Designing a minibinder against acylphosphatase

A protein surface rich in arginines and exposed backbone is already well served by water. A binder that covers it must make up for the hydrogen bonds it displaces while fitting around the nonpolar groups in between. This is the problem posed by the acylphosphatase of Aminobacterium colombiense, where the site combines a glycine-rich loop, an arginine-rich helix and outlying phenylalanines. All structures and outcomes here are computed, not measured, so the effects on binding may be mistaken.

The target sequence is: MKKQVRVLITGHVQGIGFRTSVRRAARRLHVTGWVKNNIDGSVEALFQGELTDVNSLLEWCEKGPFLSCVENVESIWQPLLKEFEDFSIHFE

The starting design, an 85-residue helical minibinder, is: MTELQRRYEALVERYGGDGSGPPPEVPEEFQLEVKERYLERFPGLSLQEESDFMDMFLLATEATDDEAREERILEEMFEVVEELQ

Computed backbone of the complex, before any changes:
Amino acid sequence: MKKQVRVLITGHVQGIGFRTSVRRAARRLHVTGWVKNNIDGSVEALFQGELTDVNSLLEWCEKGPFLSCVENVESIWQPLLKEFEDFSIHFE
Amino acid sequence: MTELQRRYEALVERYGGDGSGPPPEVPEEFQLEVKERYLERFPGLSLQEESDFMDMFLLATEATDDEAREERILEEMFEVVEELQ
Repeated sequence: MKKQVRVLITGHVQGIGFRTSVRRAARRLHVTGWVKNNIDGSVEALFQGELTDVNSLLEWCEKGPFLSCVENVESIWQPLLKEFEDFSIHFE
Repeated sequence: MTELQRRYEALVERYGGDGSGPPPEVPEEFQLEVKERYLERFPGLSLQEESDFMDMFLLATEATDDEAREERILEEMFEVVEELQ
């Protein structure tokens, strides 16, 4: 059964290719959704997939890619209303 | 969509992959070098602009592990930023 989670990632997480790294990890784990940068310096995402795959991606986010320093990963599980077919980066 | 974003997307389309296979990894030391070169060249630009640059560079090099091609892509991206300042 697919689950959906809204994620807020704080720390030193912008300016380093974090969104692309999340996309790569999500695709490897068969997780769909999106990731974006917020103006306050945080990274926000929405992950959809099997519970175990989504949890693996959340665990990956706790570590972050090479240049990052992830301080907190906040997750809010939500009802799955619309399924995404891919994982996209929002540059907005 | 900004003109910069449009120019970056054109570069990704020309050089990048379609995301269907595992992308080659840009070495960590080259990623740090790219970030350092960006900041030296464009010290007045925002964190969001830096982030977009880094993410688009990694997307544009997704289909190649050829260092000469990676450097060419980086130089083209620098030129785009310079043209739009």

The binder's third helix supplies most of the starting contacts, lying along the target's G15 to T20 and reaching its F91. Each round makes several replacements in the best design so far, called the reference, and is compared with it. Replacements always refer to the binder, and target residues are identified as such.

Round 1 tests D52→L/D55→M in the third helix, and the variant is predicted to bind far worse. No reliable complex is modelled. In the reference, both aspartates form salt bridges with target R19, and D55 also hydrogen-bonds to the backbone of target R19 and T20 and to the T20 side chain. Leucine and methionine offer neither the charge nor comparable hydrogen bonds, which probably leaves these target groups without partners.

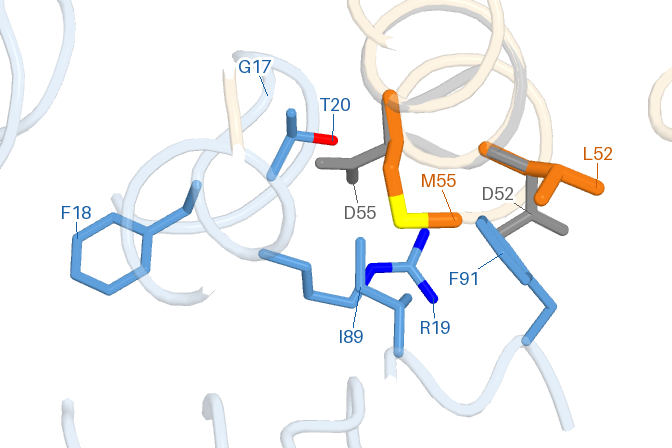
D52→L and D55→M laid onto the reference pose near target G17 to T20, I89 and F91, with old side chains gray, new ones orange and target residues blue. Dashes in these pictures mark polar contacts in a single prediction; only those that persist from model to model count as bonds in the text.

With G21→A/M56→Y, round 2 scores far above the reference and replaces it. Loop position 21 makes no lasting contact with either side chain. Position 56, in the third helix, rests against target F91 before and after, while binder D52 loses its contact with that ring. Tyrosine may give the phenylalanine a broader, more rigid partner than methionine does, although an indirect contribution from A21 cannot be excluded.

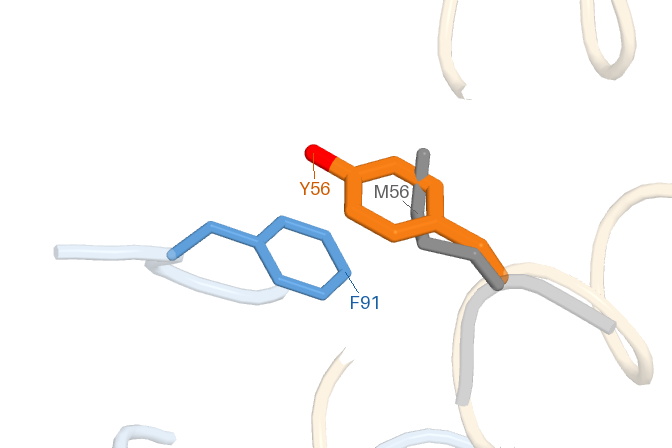
M56→Y beside target F91.

Round 3, E28→D/R72→E, scores about level with the reference and is not kept. In the second helix, the shorter aspartate lies against target F66 as the glutamate did. The charge reversal at position 72 falls in the fourth helix, away from the interface, so an unchanged outcome fits the unchanged contacts.

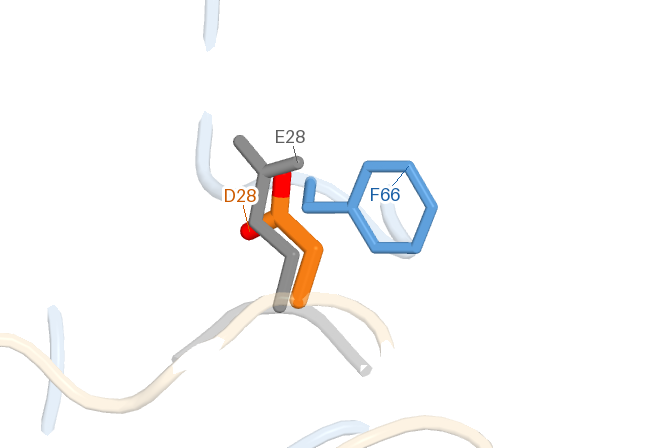
E28→D beside target F66.

Round 4 extends that pair to P24→R/V26→I/E28→D/R72→E, and the result is expected to be a stronger binder. All four are carried forward. Binder loop position 24 only grazes target R24 as proline or arginine, position 26 loses its faint contact with the same residue, and D28 stays on target F66. Comparison with round 3 points to the two loop replacements, alone or in concert with the others, but the contacts do not explain the gain.

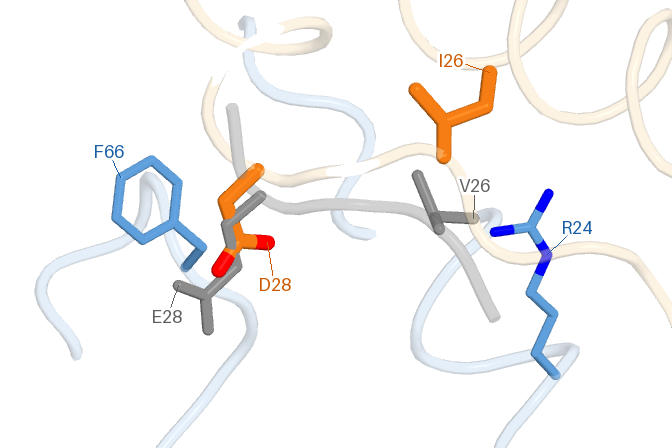
V26→I and E28→D with target R24 and F66.

In round 5, M1→H/Q5→A/E50→T/D52→Y is predicted to bind much worse and yields no dependable pose. M1 only brushes target E92 in the reference, but Q5, in the first helix, hydrogen-bonds to the backbone of target F91. In the third helix, E50 lies against target G15 and D52 pairs with target R19. Alanine cannot make the first bond, nor tyrosine the salt bridge, and either loss could matter.

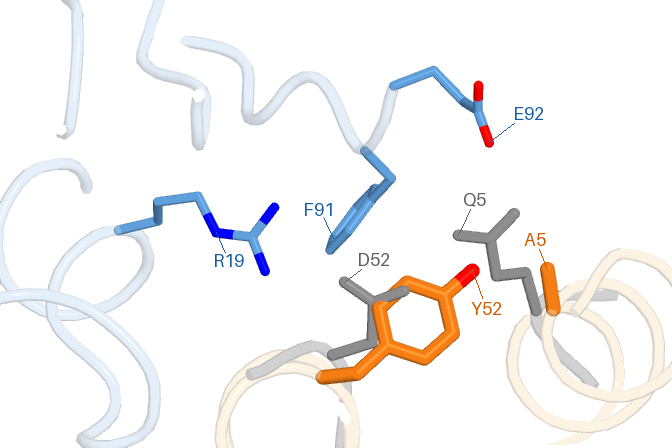
Q5→A and D52→Y with target R19, F91 and E92.

The third-helix pair L47→Y/D55→F, in round 6, scores far below the reference, and its placement on the target is uncertain. L47 originally contacts target Q14, while D55 caps the start of the target helix at R19 and T20. Backbone amides exposed at the start of a helix suit a carboxylate, whereas a phenyl ring cannot accept their hydrogen bonds. This reading also fits round 1, though neither round alters D55 alone.

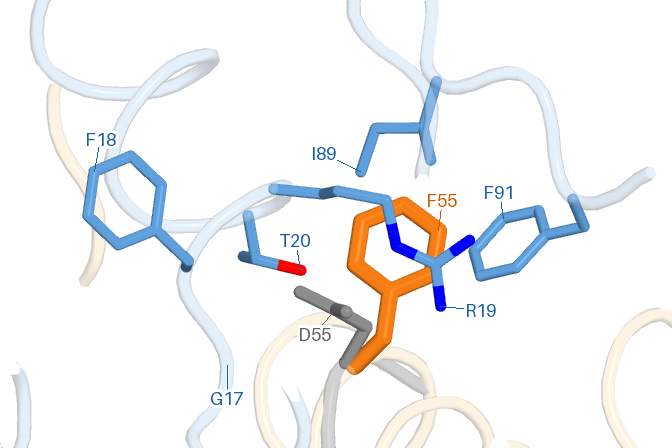
D55→F laid onto the reference pose among target G17 to T20, I89 and F91.

Round 7 introduces P23→V/E70→R, which is predicted to bind better and becomes the reference. In the binder loop, valine settles against target R24, which the proline had come to touch only lightly. Position 70, in the fourth helix, stays off the interface. Elsewhere, binder Q31 gains a hydrogen bond to the target I16 backbone, L32 meets target F66 and E62 lies along target R24, while L59 leaves target R23. The benefit may come from this broader reseating, and cannot be assigned to one replacement.

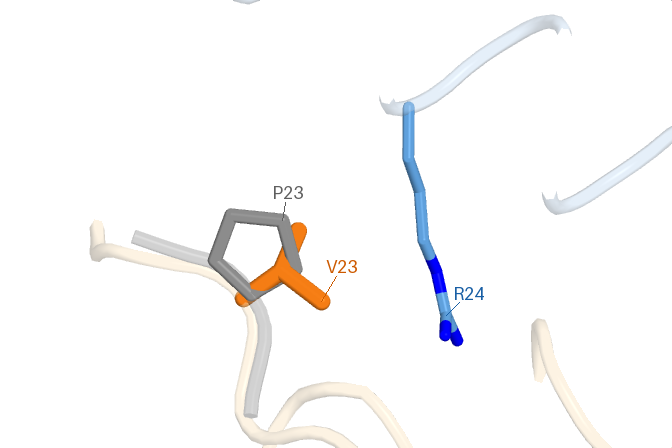
P23→V beside target R24.

Y56→V/L59→D, the subject of round 8, is expected to be a much weaker binder. The complex is no longer placed with confidence. In the reference, these third-helix residues cover target F91 and T20, respectively. Valine probably lacks the reach of tyrosine, and aspartate puts a charge where leucine offered nonpolar contact. Nearby arginines apparently do not make an acid welcome at every position.

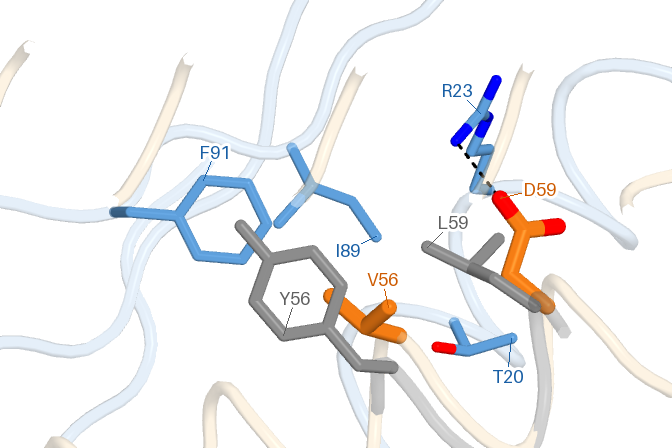
Y56→V and L59→D with target T20, R23, I89 and F91.

Round 9 combines Q5→S/D28→L/E50→N/M54→V and scores far below the reference, with no convincing pose. The original residues make the hydrogen bond to the target F91 backbone, the contact with target F66 and, through E50 and M54, the covering of target G15 and I16. Three of the new side chains are shorter and may not span those gaps, but the four effects cannot be separated.

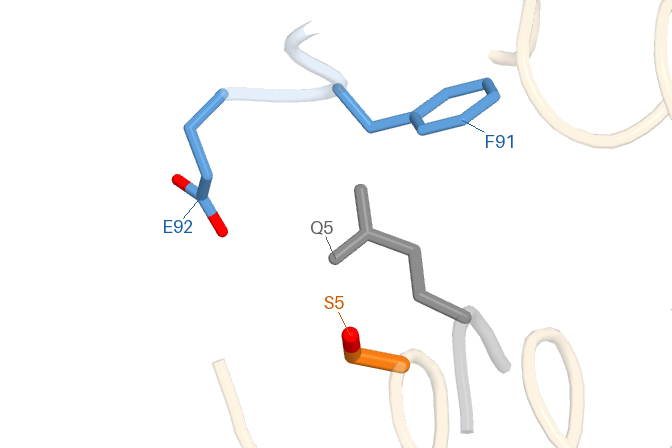
Q5→S laid onto the reference pose near target F91 and E92.

For K35→T/D52→A in round 10, predicted binding is far worse, and no trustworthy arrangement emerges. K35 reaches from the second helix to hydrogen-bond with the target G15 backbone, laying its carbon chain against target I16. Threonine is probably too short to do both. Alanine at 52 meanwhile gives up the salt bridge to target R19, as did the leucine and tyrosine tried there.

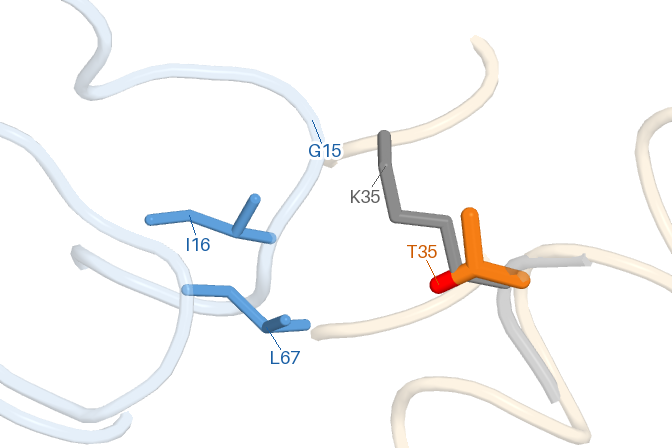
K35→T laid onto the reference pose near target G15, I16 and L67.

Round 11 shortens two third-helix acids, E50→D/E62→D, and is predicted to bind much worse. D50 no longer reaches target G15. D62 forms a salt bridge with target R23, whereas E62 both paired with target R24 and lay along it. Binder Q31 and K35 also lose their hold on target G15 and I16, despite new contacts with target R19, R24 and R27 elsewhere. Since charge is conserved, side-chain length appears to matter at one or both positions.

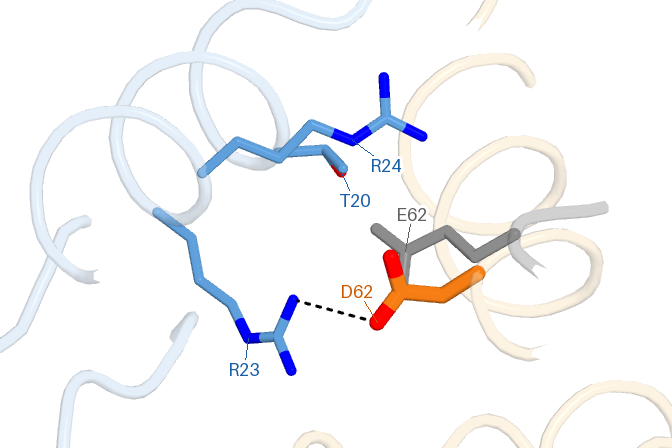
E62→D with target T20, R23 and R24.

S51→R/L58→I, tested in round 12, scores far below the reference and lacks a reliable pose. Both positions are in the third helix. S51 hydrogen-bonds to target N37 and the target G15 backbone, while L58 covers target G17 and T20. An arginine at 51 would plausibly crowd the space that serine fits and bring positive charge close to target R19, although the isoleucine may share the blame.

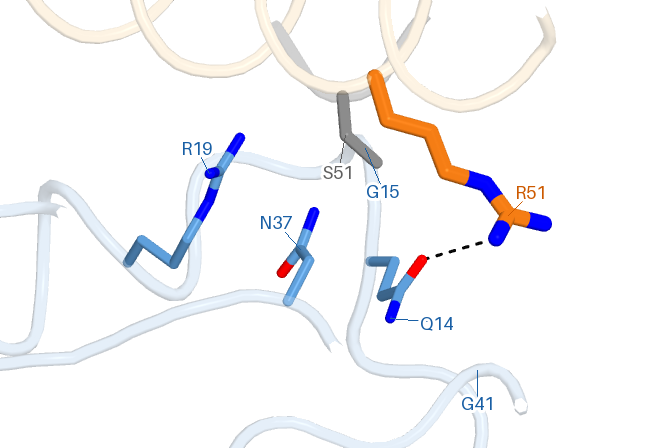
S51→R with target Q14, G15, R19, N37 and G41.

Round 13 tests Q5→V/L58→I, which is also expected to be a far weaker binder. Valine loses the hydrogen bond to the target F91 backbone. I58 still touches target T20, but loses leucine's contact with target G17 and its backbone hydrogen bond to target R24. Binder M54 also slips off target I16, and new polar contacts with target R19 and R24 do not compensate. Branching nearer the backbone may make isoleucine a poorer fit against the glycine.

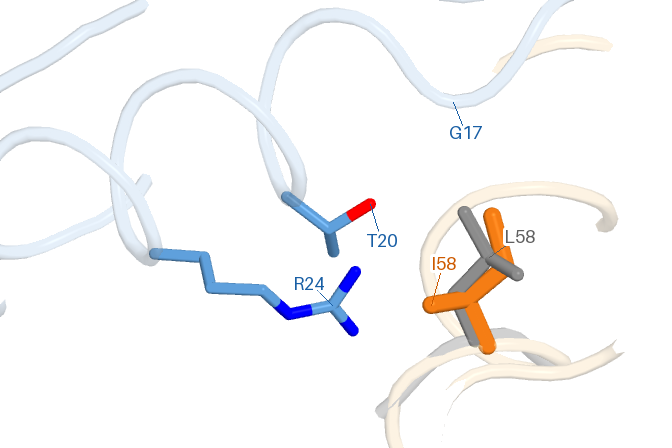
L58→I with target G17, T20 and R24.

In round 14, D28→A/E50→F is predicted to bind far worse. Locally little seems amiss, since A28 touches target F66 and now L67, and F50 still lies on target G15. However, binder L32 leaves target F66, and K35 loses both its contacts with target G15 and I16. One possibility is that E50 helps position K35, a role that a neutral ring could not fill.

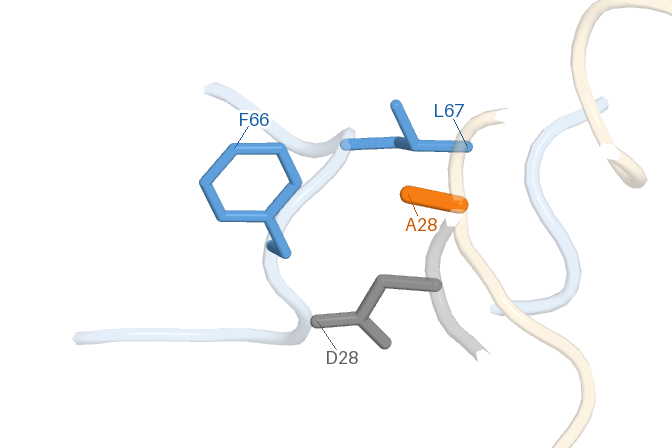
D28→A with target F66 and L67.

E25→Y/E62→Q makes up round 15 and scores far below the reference. In the binder loop, Y25 trades a salt bridge with target R28 for a hydrogen bond, and leans on target R24. Q62 only skims target R23 and R24, giving up the glutamate's salt bridge, and binder L32 loses target F66. Neutral side chains appear to be poor substitutes for these acids, at least when both are replaced.

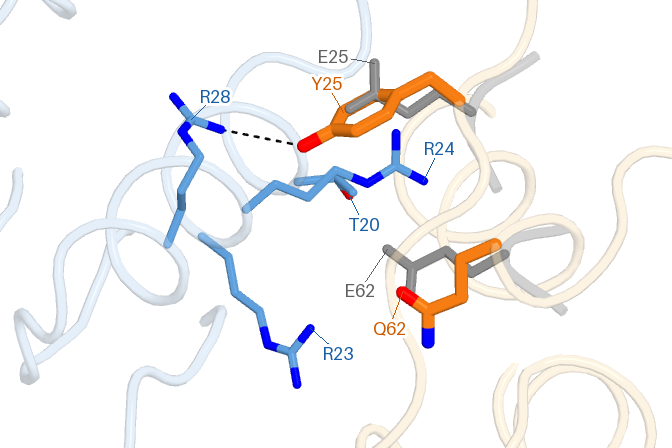
E25→Y and E62→Q with target T20, R23, R24 and R28.

Round 16, Y56→M/L58→Y, is expected to be a much weaker binder. M56 still meets target F91, and Y58 still covers target G17 and T20, though without the backbone hydrogen bond to target R24. Binder Q31 and M54 both lose target I16, suggesting that the larger ring wedges the surfaces apart. The return to methionine also undoes part of round 2 and may add to the cost.

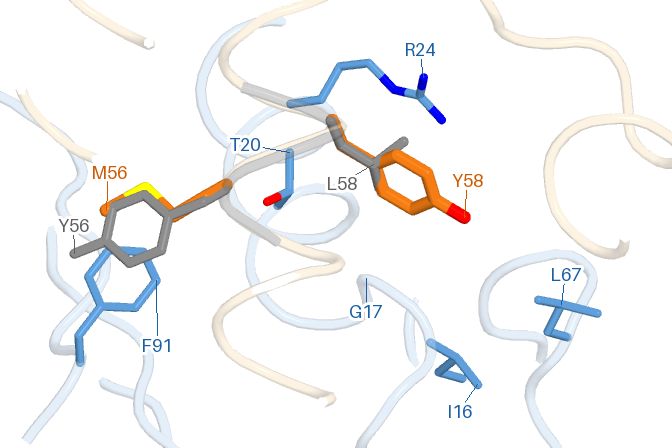
Y56→M and L58→Y with target I16, G17, T20, R24, L67 and F91.

With E50→R/Y56→L, round 17 is predicted to bind far worse. L56 keeps the contact with target F91, but R50 scarcely reaches target G15. Binder L32 again leaves target F66, and K35 lets go of target G15 and I16. K35 has now disengaged with aspartate, phenylalanine and arginine at position 50, which supports the idea that glutamate holds it in place, though each variant carries a second replacement.

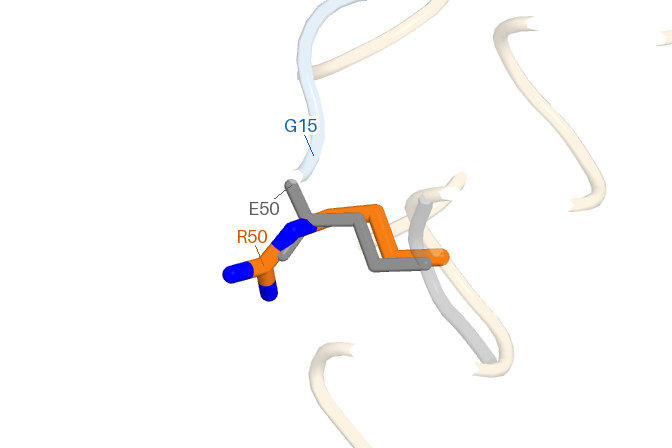
E50→R beside target G15.

Round 18 tests M1→L/E25→D/D28→E/L32→F and scores below the reference. L1 loses a marginal contact with target E92, while D25 pairs with target R24 as well as R28. In the second helix, E28 and F32 preserve the contacts with target F66 and L67. Binder L59 gains target R23 and F91, but E62 no longer lies along target R24. These mixed changes give no clear explanation for the decline.

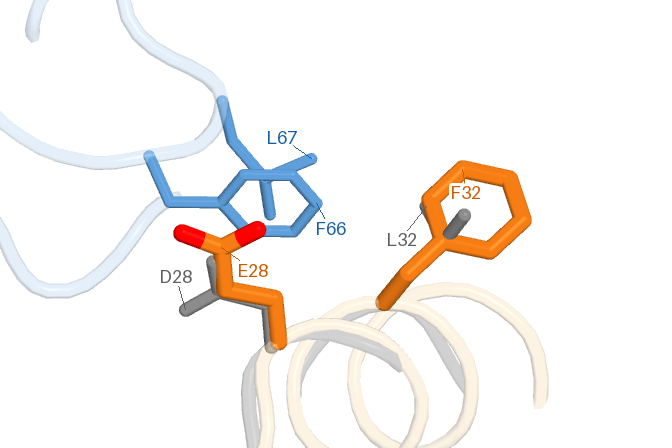
D28→E and L32→F with target F66 and L67.

The best design overall is that of round 7, carrying G21→A/P23→V/P24→R/V26→I/E28→D/M56→Y/E70→R/R72→E. It is predicted to bind far better than the starting design, and its interface is modelled with confidence.

Its sequence is: MTELQRRYEALVERYGGDGSAPVREIPDEFQLEVKERYLERFPGLSLQEESDFMDYFLLATEATDDEARREEILEEMFEVVEELQ

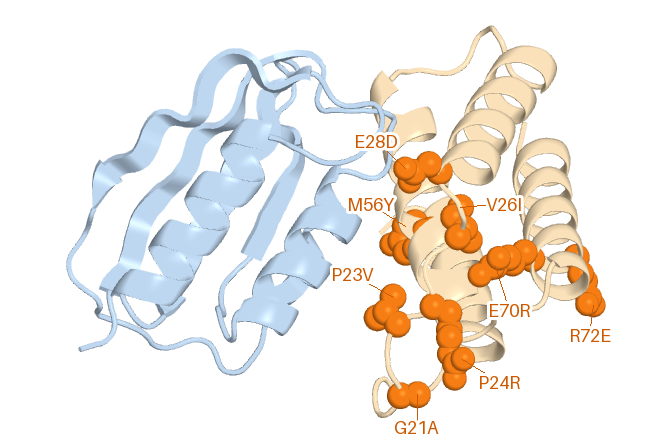
The final complex, with the target pale blue, the binder pale orange and side chains that differ from the start as orange spheres.

The predictions favor a binder whose third helix presents aspartates at 52 and 55 to target R19 and T20, a small hydrogen-bonding residue at 51 to target G15 and N37, and a full-length glutamate at 62 to target R24. Around this polar core, they favor tyrosine at 56 on target F91, methionine at 54 on target G15 and I16, and leucines at 58 and 59 over target T20. Long polar side chains, Q5, Q31 and K35, reach the target backbone, with E50 alongside, while V23, E25 and L32 engage target R24, R28 and F66. Because replacements were made in groups, these preferences remain inferences. The predictions weigh against neutralizing the interface acids, shortening side chains that reach the target backbone, adding bulk at 51 or 58, and placing charge at 59.